The surface this binder covers is a mix of helix and loop, where exposed hydrophobic side chains lie among charged ones. It belongs to a PBP superfamily domain-containing protein from Pseudomonadota, and the binder is a nanobody of 113 residues.

Target sequence: MSRVKSILYCILLLLAVGKAHANGHYEVVVHPDIHQETISVNVLRAIFSMRMKTWPNGHLIKVFVLPDDHPLHNDFAKEKLSVFPYQLRSTWDRLVFSGTGQAPFRVSSNEEMLKKIANTPGAIGYLETVYINDDLHVLKIK

Starting nanobody: DVQLVESGGGLVQPGGSLRLSCAASESISRYFYMAWYRQGPGEQRELVAVISDRGLTKYADSVKGRFTISRDNAKNMVYLLMSNLRPEDTAVYYCNRFPETPWGQGTQVTVSS

All structures and outcomes here are computed predictions, with nothing measured in a lab. Numbering runs sequentially along each chain, without an antibody numbering scheme. Mutations are always in the binder, and each variant is compared with the parent sequence, the best design up to that point.

## Variant 1: CDR2 and CDR3

Q: How does S52T/F98S affect predicted binding?

A: It impairs it. Binder Thr52 rests against target Phe97, as serine did. At binder position 98, phenylalanine's contact with target Val96 gives way to a serine hydrogen bond with Gln102. The pose shifts, and binder Tyr31 leaves target Arg106. The new polar contact may be poor compensation for an aromatic ring. The parent stays.

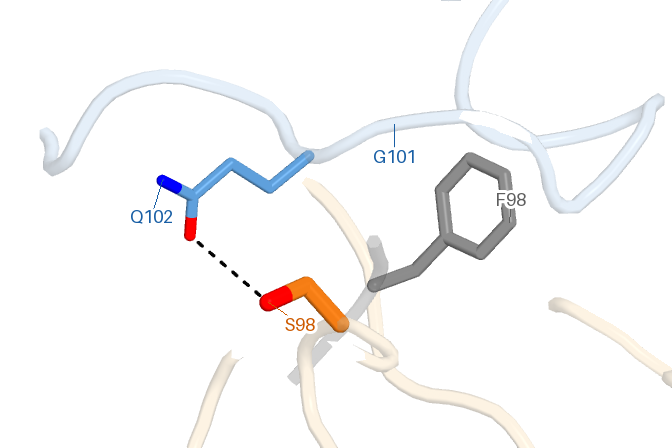
F98S near target Gly101 and Gln102, with the old binder overlaid on the new pose; in all close-ups, old side chains are gray, new ones orange and target residues blue. These views use one predicted model apiece and draw its polar contacts as dashes; only those that persist from model to model count as bonds in the text.

## Variant 2: Smaller side chains

Q: True or false: S52G/L56V is predicted to boost affinity.

A: False; predicted affinity falls, so neither mutation is kept. Binder Gly52 only grazes target Phe97, which serine lay against. Binder Val56 still meets that ring but lacks leucine's reach to target Asp93, and binder Lys58 loses its hydrogen bond to the target's Val96 backbone. Trimming both side chains probably loosens the fit.

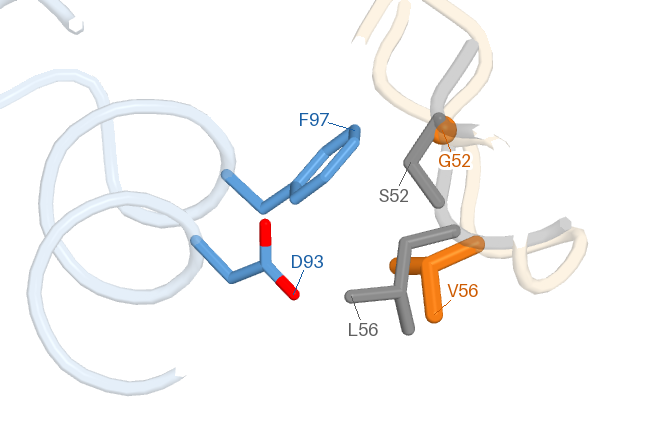
L56V and S52G beside target Asp93 and Phe97.

## Variant 3: Three polar residues

Q: Is F32N/P99R/E100D a poorer predicted binder than the parent sequence?

A: Yes, and it is dropped. Binder Asn32 hydrogen bonds to target Arg89 but gives up phenylalanine's packing against Pro67, Asp68 and Trp92. Binder Arg99 adds a hydrogen bond to target Gln102, and binder Asp100 forms a salt bridge with target Lys116, which glutamate hardly reached. These gains may not repay the lost aromatic packing.

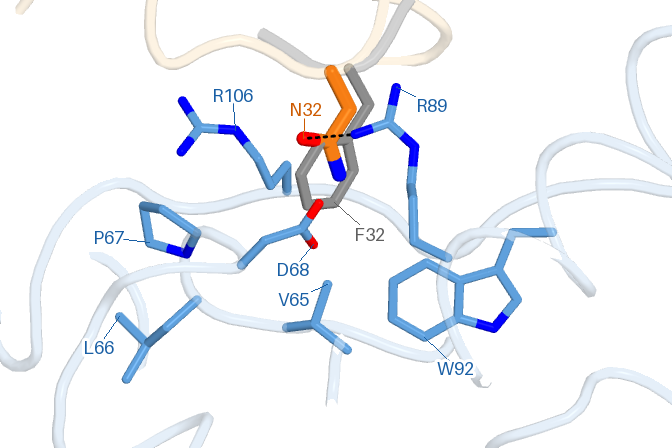
F32N among target Pro67, Asp68, Arg89 and Trp92.

## Variant 4: Two acidic positions

Q: Characterise the predicted outcome of D53Y/E100L.

A: Greatly impaired binding, so the parent stands. The variant has no reliable pose to inspect. In the parent, binder Asp53 forms a salt bridge with target Arg89, while binder Glu100 only brushes the target. That makes the lost aspartate the likelier cause.

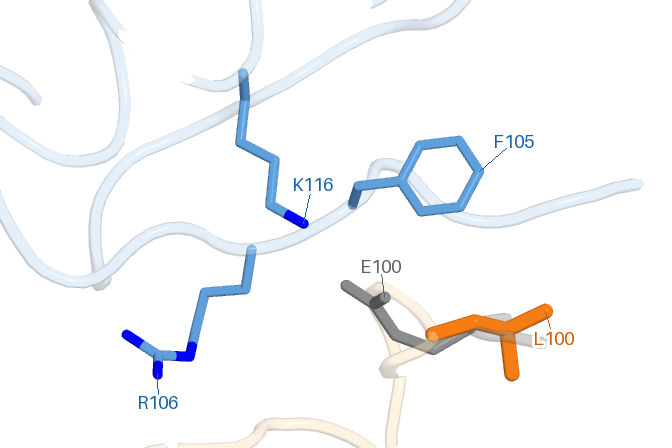
E100L overlaid on the parent's pose, near target Phe105, Arg106 and Lys116.

## Variant 5: Positions 31 and 99

Q: True or false: Y31Q/P99R should raise affinity in the model.

A: False; modelled affinity drops, and the parent remains. Binder Tyr31 lay against target Arg106, which glutamine scarcely reaches. At binder position 99, arginine trades proline's contact with target Phe105 for a hydrogen bond to Gln102. Again, a polar contact seems not to make up for lost packing.

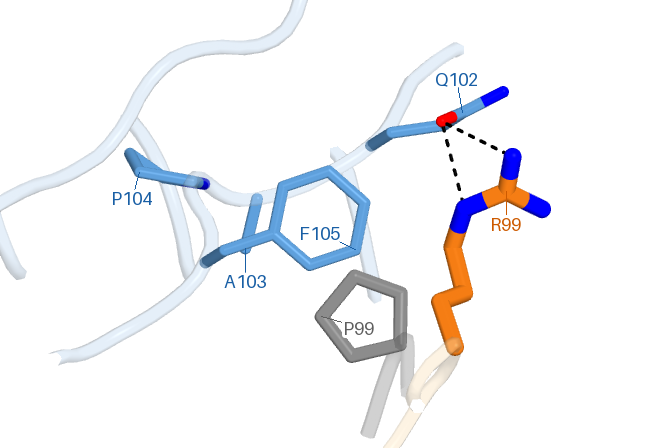
P99R beside the target stretch from Gln102 to Phe105.

## Variant 6: Positions 30 and 52

Q: Is R30L/S52T expected to bind more weakly than the parent sequence?

A: No, it is a better predicted binder and becomes the parent. Binder Arg30 made a backbone hydrogen bond to target Arg106; leucine hardly touches that residue, and binder Ser29 supplies such a bond instead. Binder Thr52 stays against target Phe97, while binder Tyr33 gains contact with target Trp92. Removing a positive charge near the target's Arg106 may help, but neither mutation is tested alone.

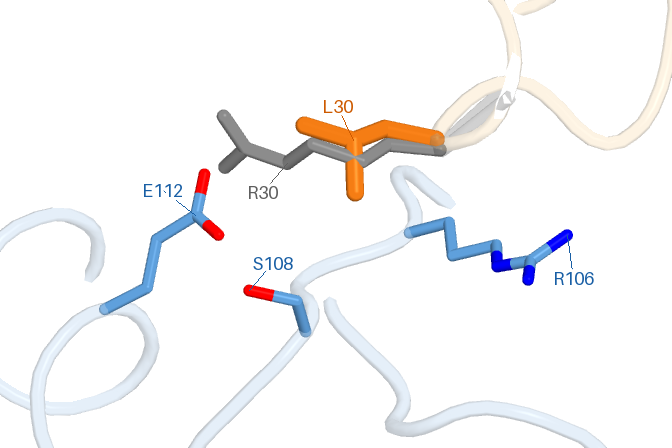
R30L near target Arg106 and Glu112, with the old binder overlaid on the new pose.

## Variant 7: Two phenylalanines

Q: What does F32Y/F98S do to predicted binding?

A: It impairs it severely, and the variant is discarded without a dependable pose. In the parent, binder Phe32 sits against target Val65, Arg89, Trp92 and Arg106, and binder Phe98 covers target Val96. F98S has now appeared in two losing variants, suggesting that its ring matters, though the tyrosine could also contribute.

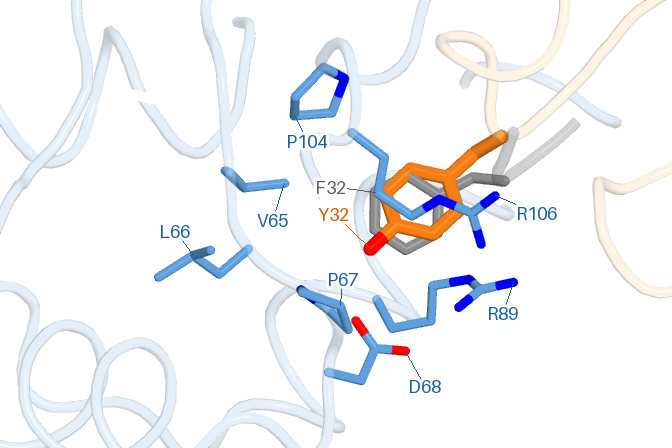
F32Y among target Val65, Arg89, Pro104 and Arg106.

## Variant 8: Positions 29 and 99

Q: True or false: S29F/P99A is predicted to strengthen binding.

A: False; predicted affinity falls steeply, and the parent is kept. The binder adopts another pose. Its Phe29 makes no lasting contact, whereas serine's backbone bonded to target Arg106. Binder Pro99 lay along target Ala103, Pro104 and Phe105, but alanine merely grazes Asp93. Both holds on this stretch of the target are gone, which may explain the move.

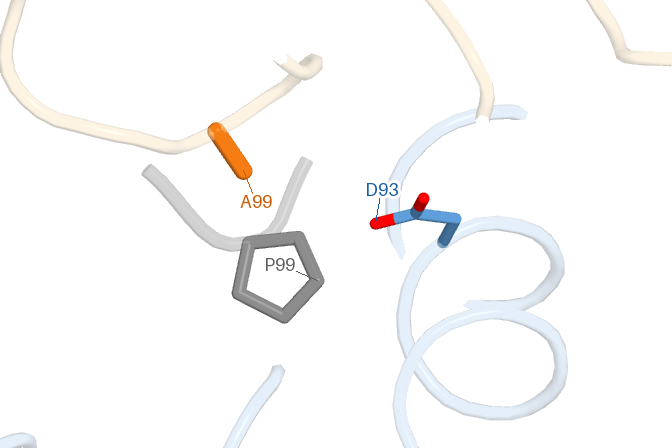
P99A near target Asp93, with the old binder overlaid on the new pose.

## Variant 9: Aliphatic residues

Q: Is S29L/L56V a poorer binder than the parent sequence in the model?

A: Yes, far poorer, so it goes no further. No trustworthy pose emerges. The mutations alter binder Ser29, whose backbone bonds to target Arg106, and binder Leu56, which meets target Phe97. With variant 8, this hints that position 29 tolerates hydrophobic bulk badly, although L56V has also featured in an earlier loss.

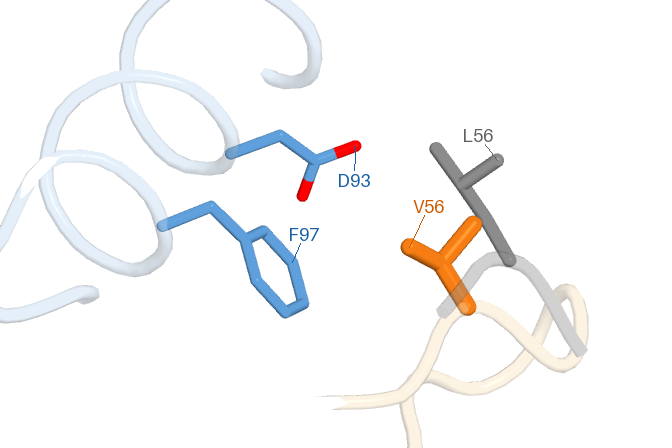
L56V beside target Asp93 and Phe97.

## Variant 10: Arginines and a glycine

Q: Characterise the predicted outcome of L30R/D53R/L56G.

A: Greatly impaired binding, with no convincing pose; the parent holds. Binder Asp53 was pairing with target Arg89 and Arg106, so an arginine here would probably be repelled. The variant also restores a positive charge at binder position 30 and removes the side chain at 56 that met target Phe97.

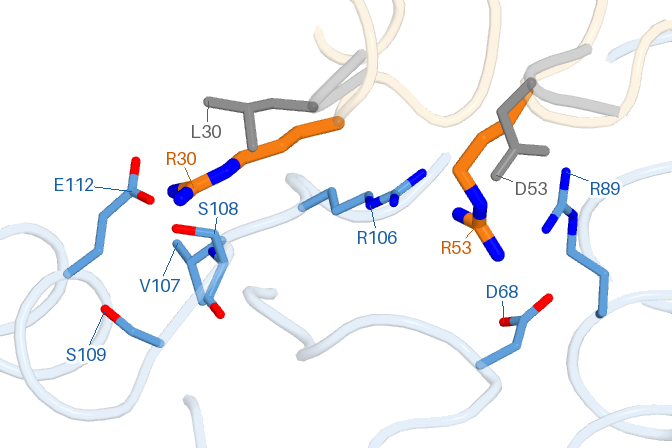
D53R and L30R overlaid on the parent's pose, near target Arg89, Arg106 and Glu112.

## Variant 11: Positions 32, 33 and 56

Q: True or false: F32Y/Y33A/L56K is expected to boost affinity.

A: True; predicted affinity rises, and all three mutations carry forward. Binder Tyr32 hydrogen bonds to target Arg89 and Asp93, which phenylalanine's side chain cannot do, and packs against Trp92, Val96 and Ala103. Much of that was the job of binder Tyr33, now an alanine touching target Val96. Binder Lys56 keeps leucine's contact with target Phe97 and adds a salt bridge to Asp93.

F32Y fared badly in variant 7, with Tyr33 still beside it and Phe98 removed. Perhaps alanine makes room for the new tyrosine, though the mutations are not separated.

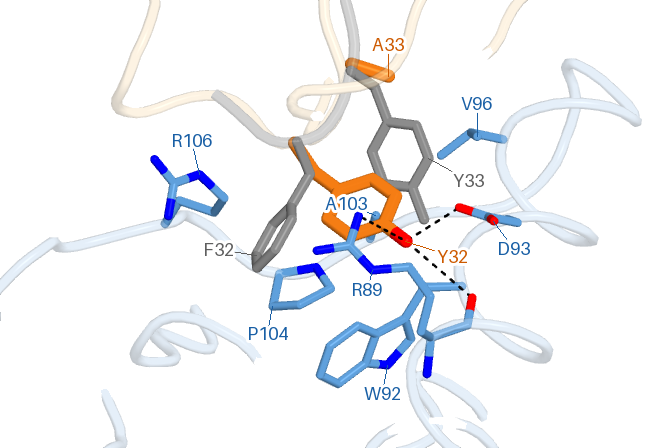
F32Y and Y33A among target Arg89, Trp92, Asp93, Val96 and Ala103.

## Variant 12: Larger CDR2 residues

Q: Is T52L/D53W/R54Y a weaker predicted binder than the parent sequence?

A: Yes, much weaker, and it is set aside. The model cannot place it with confidence. The mutations remove binder Asp53's salt bridges to target Arg89 and Arg106, and binder Arg54's to target Asp68. Uncharged rings cannot replace these, and leucine may crowd target Phe97 where binder Thr52 fitted.

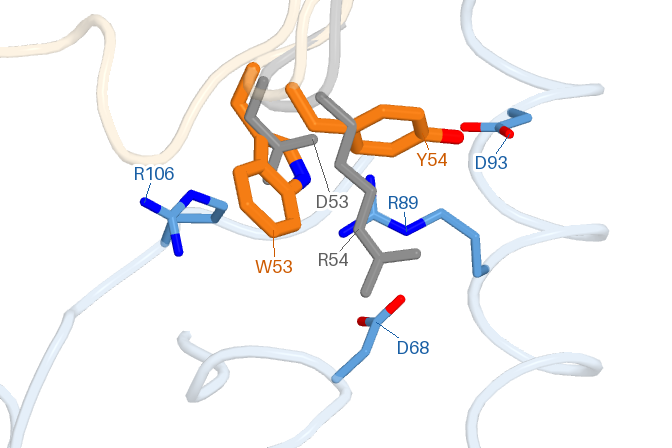
R54Y and D53W overlaid on the parent's pose, near target Asp68, Arg89 and Arg106.

## Variant 13: Positions 97 and 99

Q: How does R97T/P99N change predicted binding?

A: It improves it, making this the new parent. Binder Asn99 keeps proline's contact with target Phe105 and adds a hydrogen bond to the Ala103 backbone. Binder Phe98 also gains a backbone-to-backbone bond with target Ala103, so CDR3 may now fit this loop more closely. Neither arginine nor threonine at binder position 97 makes a stable target contact, leaving that mutation's part unexplained.

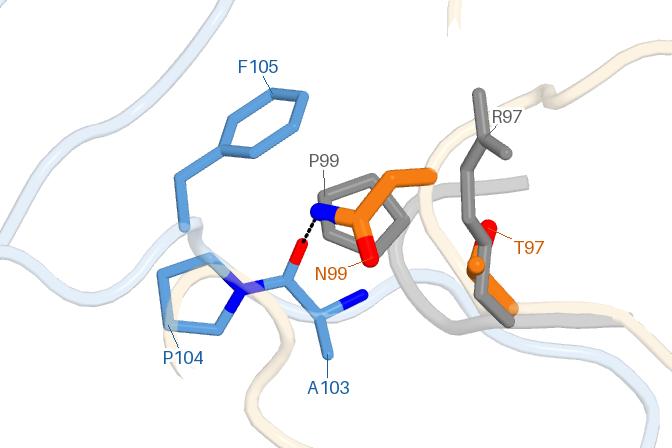
P99N and R97T with target Ala103, Pro104 and Phe105.

## Variant 14: Positions 99 and 100

Q: True or false: N99Y/E100Q should increase modelled affinity.

A: False; modelled affinity declines, and the parent stays. Binder Tyr99 keeps asparagine's contacts with target Ala103 and Phe105 and adds a backbone bond to Pro104. However, binder Glu100 packed against target Leu60 and hydrogen bonded to Gln102, while glutamine hardly reaches either. That loss may outweigh what tyrosine adds.

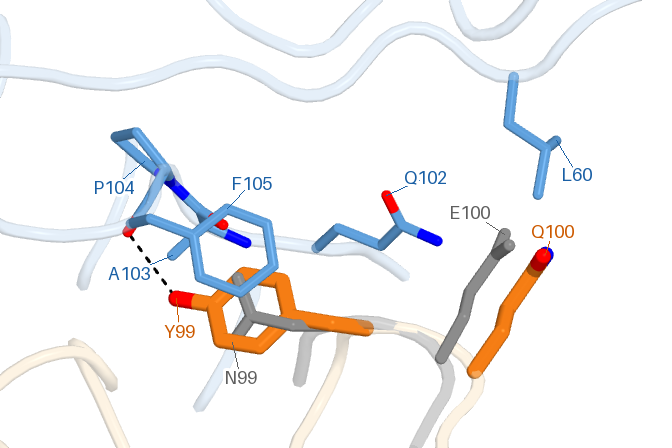
N99Y and E100Q near target Leu60, Gln102, Ala103 and Phe105.

## Variant 15: Hydrophobic bulk

Q: Is A33L/D53W/T57F predicted to bind less well than the parent sequence?

A: Yes, far less well, and nothing is retained. There is no credible pose. Tryptophan again removes binder Asp53's bridges to target Arg89 and Arg106, a plausible cause. Leucine may also overfill binder Ala33's place against target Val96, while binder Thr57 had only skimmed target Phe97.

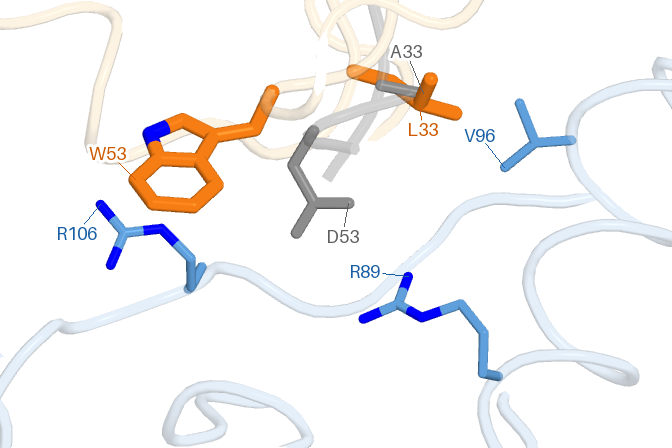
D53W and A33L near target Arg89, Val96 and Arg106.

## Variant 16: CDR2 charges

Q: Characterise the predicted outcome of D53N/R54D.

A: Greatly impaired binding, leaving the parent in place. Binder Asn53 just grazes target Arg106, with neither of aspartate's salt bridges. Binder Asp54 has no lasting contact where arginine paired with target Asp68, and binder Tyr32 loses target Trp92. Asparagine is close to aspartate in shape, so charge seems to matter, and an acid one position along does not rescue it.

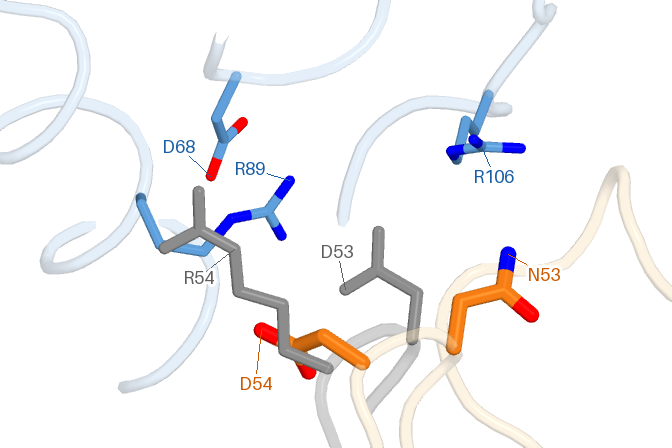
R54D and D53N near target Asp68, Arg89 and Arg106.

## Variant 17: Positions 52 and 54

Q: True or false: T52E/R54F is predicted to boost affinity.

A: False; predicted affinity drops sharply, and the variant is rejected. Its pose is unresolved. Glutamate puts a charge where binder Thr52 met target Phe97, and phenylalanine removes binder Arg54's bridge to target Asp68. Either could be costly, even with binder Asp53 intact.

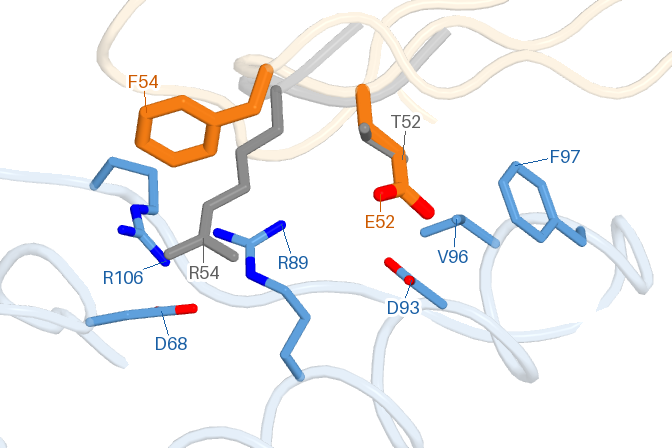
T52E and R54F overlaid on the parent's pose, near target Asp68, Arg89 and Phe97.

## What this target wants

The best design is variant 13, which carries R30L/F32Y/Y33A/S52T/L56K/R97T/P99N. It is predicted to bind far better than the starting nanobody, with a confidently modelled interface.

Final sequence: DVQLVESGGGLVQPGGSLRLSCAASESISLYYAMAWYRQGPGEQRELVAVITDRGKTKYADSVKGRFTISRDNAKNMVYLLMSNLRPEDTAVYYCNTFNETPWGQGTQVTVSS

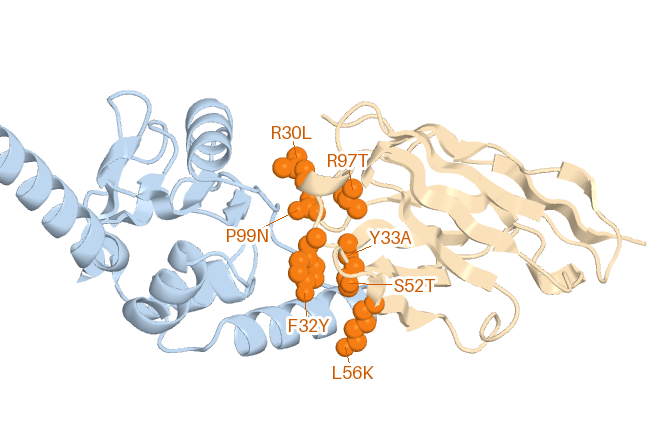
The whole final complex, with the target pale blue, the binder pale orange and side chains that differ from the start as orange spheres.

Because mutations come in groups, preferences at single positions are inferences. At the target's helical face, the predictions favor tyrosine at binder position 32, packing against target Trp92 and Val96 and hydrogen bonding to Arg89 and Asp93, with a small alanine beside it. Around target Phe97, they favor binder Val50, a compact Thr52, and the long side chains of Lys56 and Lys58.

They also favor matched charges: binder Asp53 with target Arg89 and Arg106, binder Arg54 with target Asp68, and binder Lys56 with target Asp93. Every variant that replaces binder Asp53 or Arg54 is predicted to bind far worse.

Along the target's loop, the preferred binder residues are an aromatic Phe98, which also covers target Val96, an Asn99 bonding to the target's Ala103 backbone, and a Glu100 reaching target Gln102. Binder Leu30 and Tyr31 rest against target Phe105.

The predictions argue against hydrophobic bulk at binder position 29, glycine or a large side chain at 52, shortening the side chain at 56, and trading aromatic packing at 31, 32 or 98 for a polar side chain without a ring.